Scientist: The target is a porin from Mycobacteriaceae, possibly just one domain of it. The site combines a strand edge with exposed backbone groups, a helix rich in small side chains, and scattered charges. How does a 90-residue minibinder satisfy all three?

The target sequence: MGLPNATHQASATAVKNIGAYISLHTDAGSTQITGSDEAAGITRKQTTWNAGAWNSGLGRFVYTGSEVNIPVAAGTIKGGGIWSAVSSGTFAGSDRFAGGDVIVAGTNGSIDVTPTVMG

The starting binder: DLERYRYTMEFDFFGFFLSDDYEEGEEREAFRRYLEAIVEAFSDFLEDRSDENFERVLEALEEFRENVGELEPVFGAFADSMREILEELR

Structure prediction before any mutation:
């Protein structure tokens, strides 16, 4: 399906308009549509979305958020997610980290996440 | 011990909701069908900015909202975003 640029922009904008609270997820696969795989014990952190821009190399409209630091217990984190609030709220979606899983070895770990949304 | 890891999260709306791994076949087919209607109407409007074609996009957006907009929160947000872009282009 060939999509006009406006459709790409609308989809990225839809996600960023849901919210700016970034979470960590233990699966983040395409079947995780409710966010129930959110890592236990994290506190979501609020990013600030930029104005957005077309990225011709990706063929996507992209919003980039400011980096956030999310403390997390030992375990494997596979991706990040987006919510409308610091707790509860509406789940906008999640995706796996492009660089692969993060394995947090210690009990005082944290992940610096630079979030992007695109459509 | 405090350990810090750095990663980039990339969420791709269409990659997520149109992937083969999206398990709701009926939801996926509905989303695709109503999305295609929006895309066709919007493409017509981009080629001919008439009031008639503007209204056809609005009708496609309304049908999308009525039929898939409540299946996922982002689908309703998508329809809102498309409408905002449509209004800017008018």
């Amino acid at each position: 399906m060939g999509l006009p640029n406006a459709t790409h922009q609308a989809s990225a904008t839809a996600v960023k308009n849901i919210g700016a609270y970034i979470s960590l997820h233990t699966d983040a696969g395409s079947t995780q549509i409710t966010g129930s795989d959110e890592a236990a014990g994290i506190t979501r952190k609020q990013t600030t979305w930029n104005a957005g821009a077309w990225n011709s190399g990706l063929g996507r409209f992209v919003y980039t958020g400011s980096e956030v630091n999310i403390p997390v217990a030992a375990g494997t984190i596979k991706g990040g997610g987006i919510w409308s609030a610091v707790s509860s709220g509406t789940f906008a979606g999640s995706d796996r980290f492009a660089g692969g899983d993060v394995i947090v070895a210690g009990t005082n770990g944290s992940i610096d996440v630079t979030p992007t949304v695109m459509g | 011990d405090l350990e810090r890891y750095r990663y980039t999260m990339e969420f791709d709306f269409f990659g997520f909701f149109l992937s083969d791994d999206y398990e709701e076949g009926e939801e996926r087919e509905a989303f695709r069908r109503y999305l295609e209607a929006i895309v066709e109407a919007f493409s017509d409007f981009l080629e001919d900015r008439s009031d008639e074609n503007f209204e056809r996009v609005l009708e496609a957006l309304e049908e999308f909202r009525e039929n898939v907009g409540e299946l996922e929160p982002v689908f309703g947000a998508f329809a809102d975003s498309m409408r905002e872009i449509l209004e800017e282009l008018r």

Colleague: Its first strand pairs with the target's strand from S110 to M118, while its helices lie against the target's helix from A6 to I18. All structures and binding effects here are computed, not measured.

Scientist: Take the starting binder as the reference, to be replaced whenever a mutant improves on it. Would swapping in L2D, Y22W and L46F make it stronger or weaker?

Colleague: Neither; it is predicted to be equivalent. D2 hydrogen-bonds to target N108, W22 reaches target I33, and F46 rests on target A6 and T7. Contacts lost elsewhere, including binder F13 against target S11, may offset these.

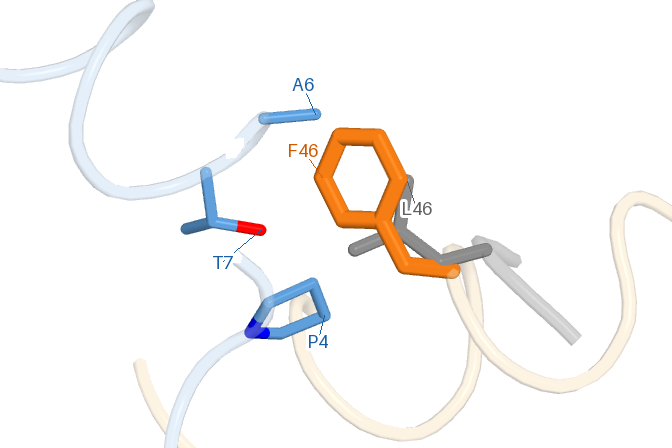
L46F near target P4, A6 and T7, with the old binder overlaid on the new pose, the old side chain gray, the new orange and target residues blue. Dashes in these pictures mark polar contacts in a single prediction; the description keeps to bonds found in a majority of the models.

Scientist: Do D1Y, L2N and M82Q leave binding unchanged?

Colleague: No, predicted binding falls sharply, and the binder has no reliable placement. Its first two residues only grazed the target, whereas M82 lay against target A10. A polar glutamine may suit that nonpolar contact poorly, though the swaps aren't separated.

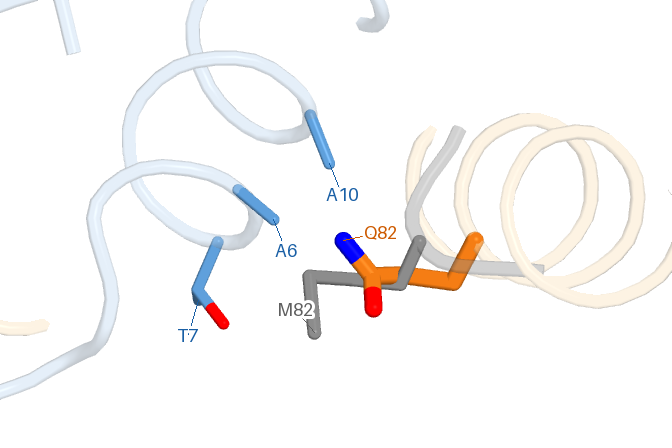
M82Q with target A6, T7 and A10.

Scientist: Should D1Y alone count as a gain of binding?

Colleague: No, it is predicted to be neutral. Tyrosine, like aspartate, only brushes target N108. That points to L2N, M82Q or the combination for the previous loss.

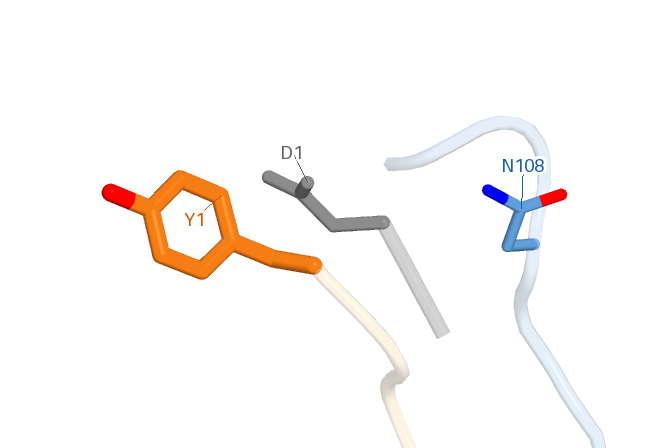
D1Y beside target N108.

Scientist: Would F16Y, in the binder's first helix, be stronger or weaker?

Colleague: Equivalent, it seems from the prediction. Phenylalanine touched target S30; tyrosine adds G29, I33 and a hydrogen bond to the Q32 backbone. That bond may merely repay the cost of taking the hydroxyl out of water.

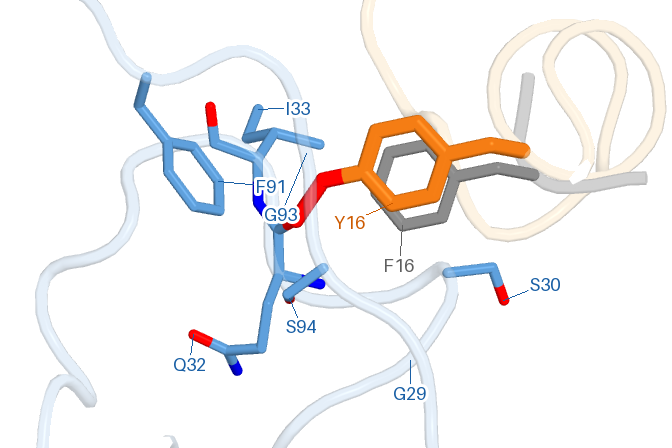
F16Y with target G29, S30, Q32 and I33.

Scientist: Does T8S, in the pairing strand, leave binding unchanged?

Colleague: No, predicted binding goes up, and this becomes the reference. Serine lacks threonine's methyl group, but both make only glancing contact around target F97, A98 and T114. The contacts don't explain the gain.

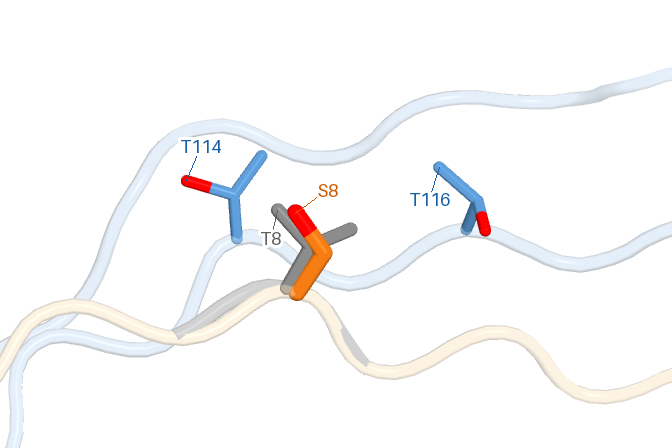
T8S beside target T114 and T116.

Scientist: Is F16M a gain-of-binding mutant?

Colleague: No, it is predicted to lose binding. The ring lay against target S30 and I33, while methionine only skims S94. Since tyrosine is tolerated, this loop probably prefers a broad, flat side chain.

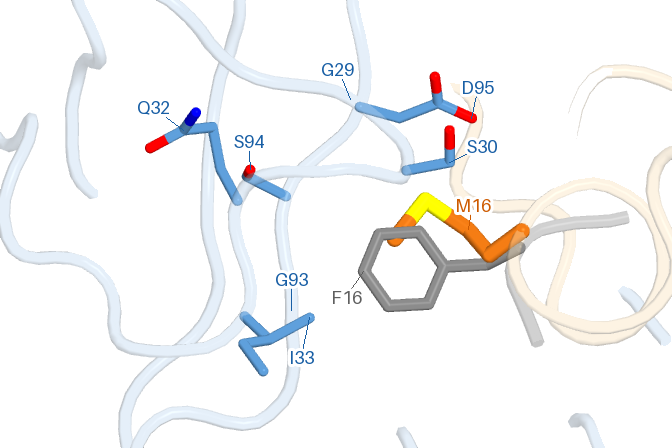
F16M with target S30, I33 and S94.

Scientist: Would F11H be a stronger or weaker candidate?

Colleague: Neither, by the prediction. Histidine gives up packing on target V15 and S94, keeps G93, and hydrogen-bonds to the A92 backbone. Strand pairing with target T116 and M118 survives, so this looks like an even trade of nonpolar contact for polar.

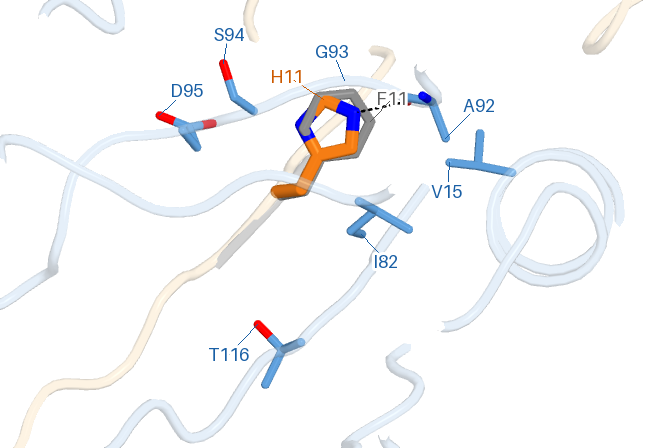
F11H with target V15, A92, G93 and S94.

Scientist: Do M9F, F14L and L46I together leave binding unchanged?

Colleague: No, modelled binding rises, and all three enter the reference. F9 keeps methionine's contacts with target G80, G81, I82 and P115, and also reaches I22, F97 and V113. Glycines leave room that a ring could fill well. L14 retains target S11 and G119 but loses L3 and T7, and I46 meets target A6. F9 is a tempting explanation, but it isn't isolated.

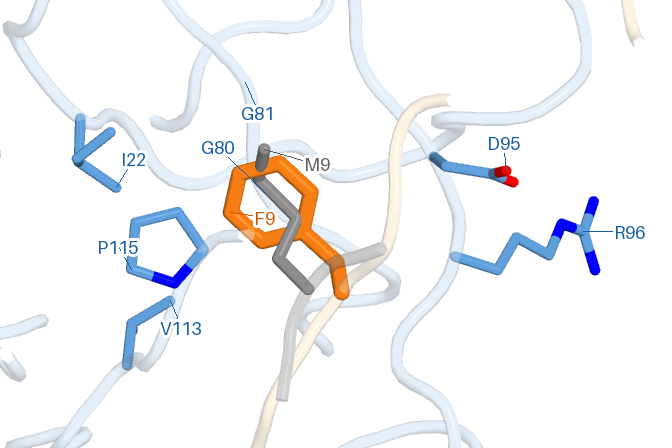
M9F among target I22, G80, G81, V113 and P115.

Scientist: Should E23P, in a binder loop, be considered a gain?

Colleague: Yes, it is predicted to gain binding, and it joins the reference. Glutamate had no lasting contact, and proline only grazes target I33. The effect may be indirect: a stiffer loop could settle the preceding helix, where F13 now meets target S11, and L14 meets target L3 and H8.

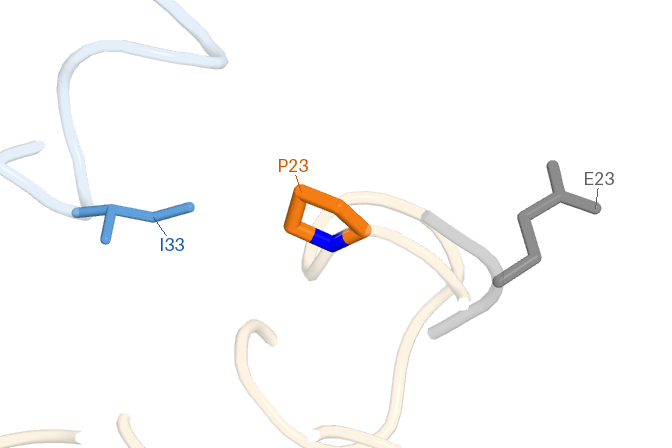
E23P near target I33, with the old binder overlaid on the new pose.

Scientist: Would F13W be stronger or weaker?

Colleague: Much weaker, according to the prediction. Tryptophan still touches target S11 and V15, and even hydrogen-bonds to S11, but the backbone bond to target M118 disappears. Binder D12 also loses packing on target R60, and L14 on target H8 and G119. The larger ring seems to pry open the end of the paired strand.

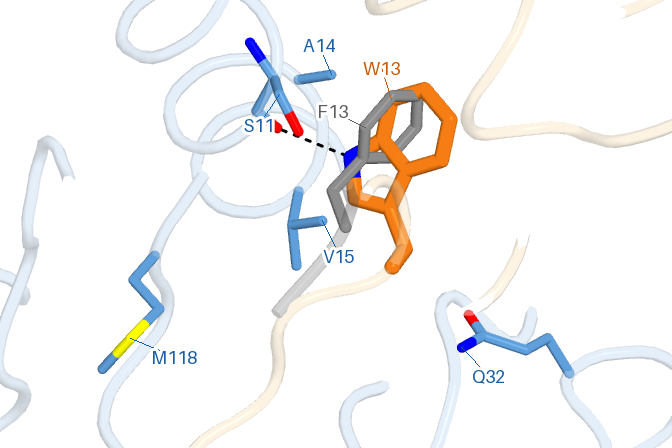
F13W with target S11, V15 and M118.

Scientist: Do R4M, L14I and A77D leave binding unchanged?

Colleague: No, computed binding drops steeply. M4 cannot make arginine's salt bridge to target D112, and I14 loses target H8. D77 still touches target A14, but aspartate is a poor helix former and holds its charge close to that methyl group. Any of these could contribute.

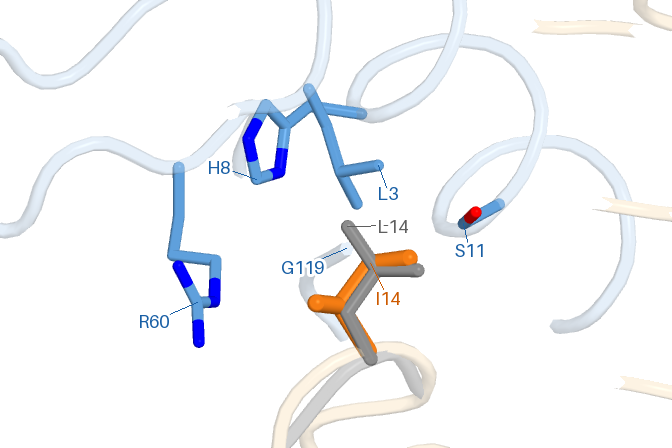
L14I with target L3, H8, S11 and G119.

Scientist: Is the mutant with E3Q, A77Y and I85L a gain?

Colleague: No, it loses binding in the prediction. Q3 keeps its pairing with target S110 but drops glutamate's hydrogen bonds to the A105 and G106 backbone. Y77 extends from target A14 to N17 and I18, and L85 keeps isoleucine's partners. The lost bonds are a plausible cause, though tyrosine's bulk could matter too.

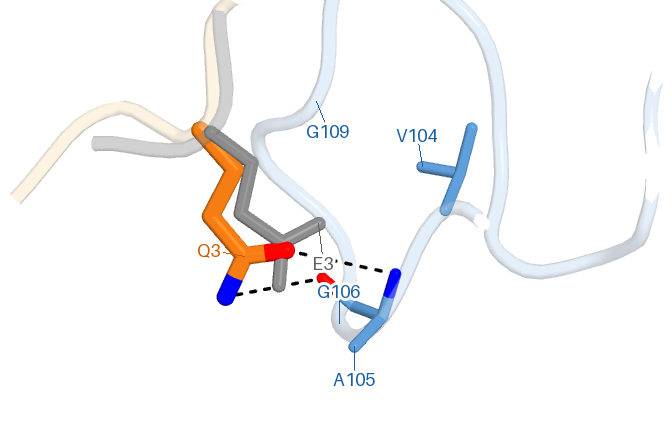
E3Q beside target A105 and G106.

Scientist: Would F9K, D12N and S43G make a stronger or weaker candidate?

Colleague: A far weaker one is predicted, in a different pose. K9 leaves the pocket at target G80 and G81 and pairs with D112 and T114 instead of T114 and T116, suggesting the strand slides to avoid burying a charge. N12 loses the salt bridge to target R60, and G43 remains marginal. The blame can't be divided.

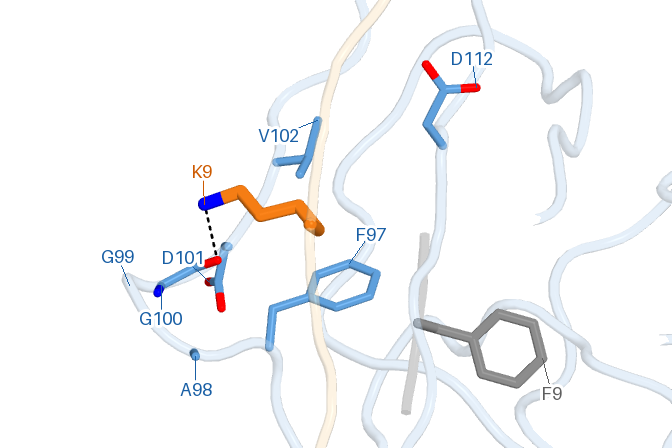
F9K near target F97, G100, V102 and D112, with the old binder overlaid on the new pose.

Scientist: Does L14M leave binding unchanged?

Colleague: Yes, essentially unchanged in the prediction. Methionine keeps target L3, S11 and G119 and exchanges H8 for T7. Either nonpolar chain seems to cover this patch adequately.

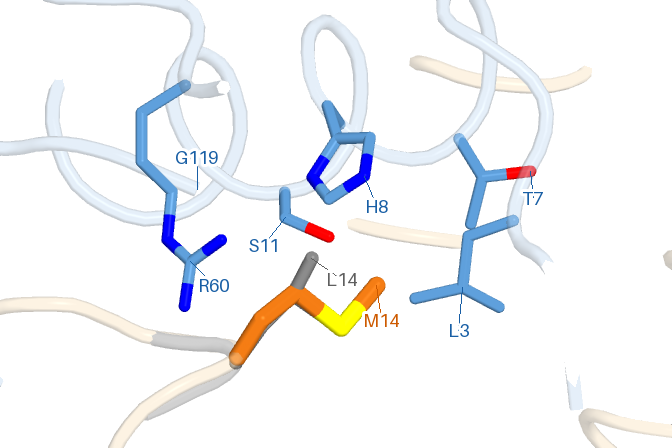
L14M with target L3, T7, H8, S11 and G119.

Scientist: Should R6F be considered a gain?

Colleague: No, modelled binding is neutral. Salt bridges to target E67 and D112 disappear, while the ring still lies against D112. Those bridges may be worth little because water competes for the charges.

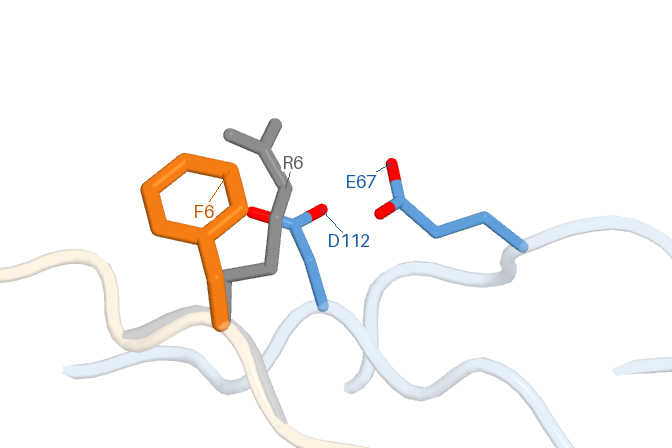
R6F with target E67 and D112.

Scientist: Would Y7R, F16Y and I46L be stronger or weaker?

Colleague: Stronger, the prediction suggests, so this becomes the reference. R7 keeps tyrosine's contacts with target F97, G99 and V102, adds I111, and hydrogen-bonds to the G100 and D101 backbone. Arginine offers a nonpolar stem and a tip suited to backbone carbonyls. Y16 keeps target Q32 and I33, and the restored L46 only brushes target P4. As F16Y was neutral earlier, R7 is the likeliest contributor, though it never appears alone.

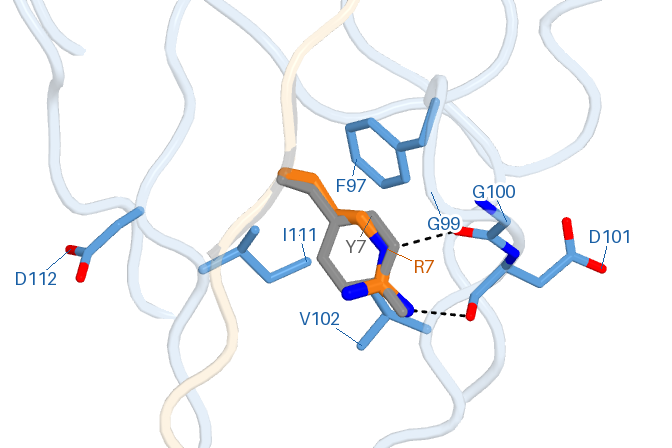
Y7R with target F97, G100, D101, V102 and I111.

Scientist: Do E3Q, E72A and S81F leave binding unchanged?

Colleague: No, predicted binding goes down a long way. Q3 keeps a hydrogen bond to target A105 but loses G106, and A72 gives up a faint contact with target I33. F81 adds target Q9 to serine's A10 and T13, yet its ring may crowd the facing helices. Both mutants carrying E3Q fare worse, which implicates it without proving it.

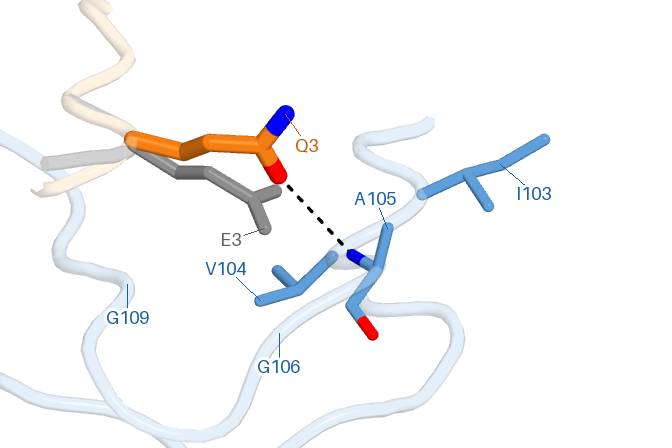
E3Q with target A105 and G106.

Scientist: Are F42Y, S43N and A77E together a gain?

Colleague: No, they are computed to be neutral, so the reference stays. Y42 keeps target P4 and A6, N43 only skims P4, and E77 touches target I18 as well as A14. So position 77 can hold an acid, perhaps because glutamate carries its charge farther out than aspartate and suits helices better.

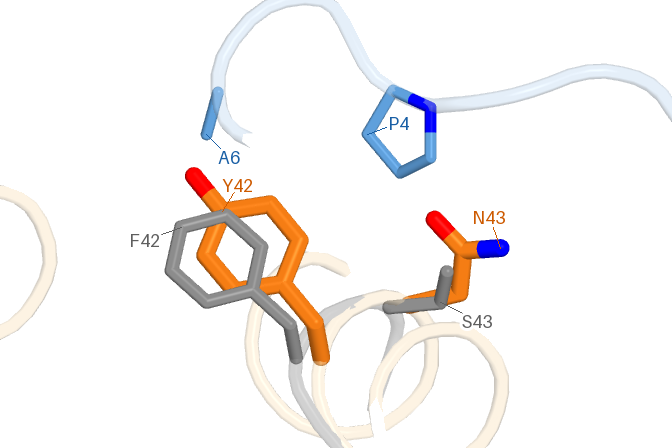
F42Y and S43N beside target P4 and A6.

Scientist: Which design is best overall?

Colleague: The one carrying Y7R, T8S, M9F, F14L, F16Y and E23P, with position 46 back to leucine. It is predicted to bind far better than the start, with a confidently modelled interface.

Its sequence: DLERYRRSFEFDFLGYFLSDDYPEGEEREAFRRYLEAIVEAFSDFLEDRSDENFERVLEALEEFRENVGELEPVFGAFADSMREILEELR

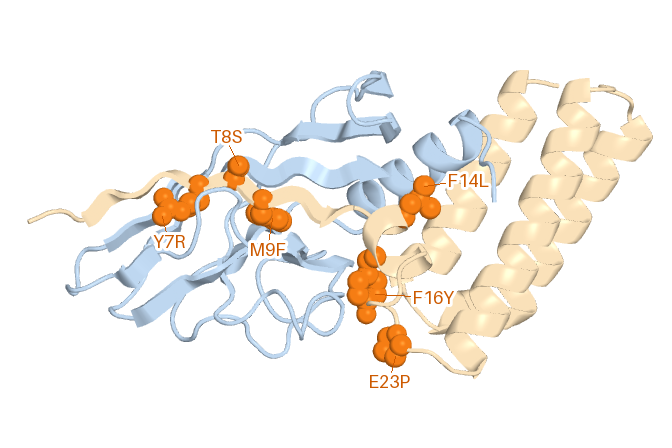
The final complex, with the target pale blue, the binder pale orange and side chains that differ from the start as orange spheres.

Scientist: So what does this target want from a binder?

Colleague: The predictions favor unbroken backbone pairing from binder positions 3 to 13 along target S110 to M118. On that strand, the best design has glutamate at 3 for the target's A105 loop, arginine at 7 for its G100 loop, and phenylalanine at 9 for its glycine-lined pocket, with R4 and D12 opposite target D112 and R60. Those preferences come from combined swaps and remain tentative.

Single swaps favor serine over threonine at 8, phenylalanine over tryptophan at 13, an aromatic ring at 16 and proline at 23, while 1, 6, 11 and 14 allow some variation. Against the target's helix, the favored design keeps nonpolar F78, M82 and I85 alongside small A77 and S81.

The predictions argue against extra bulk at 13 and methionine at 16 and, less certainly, against lysine at 9, glutamine at 3 or 82, aspartate at 77, and large rings at 77 or 81. Added contacts alone are a poor guide, especially when they come at the expense of backbone pairing.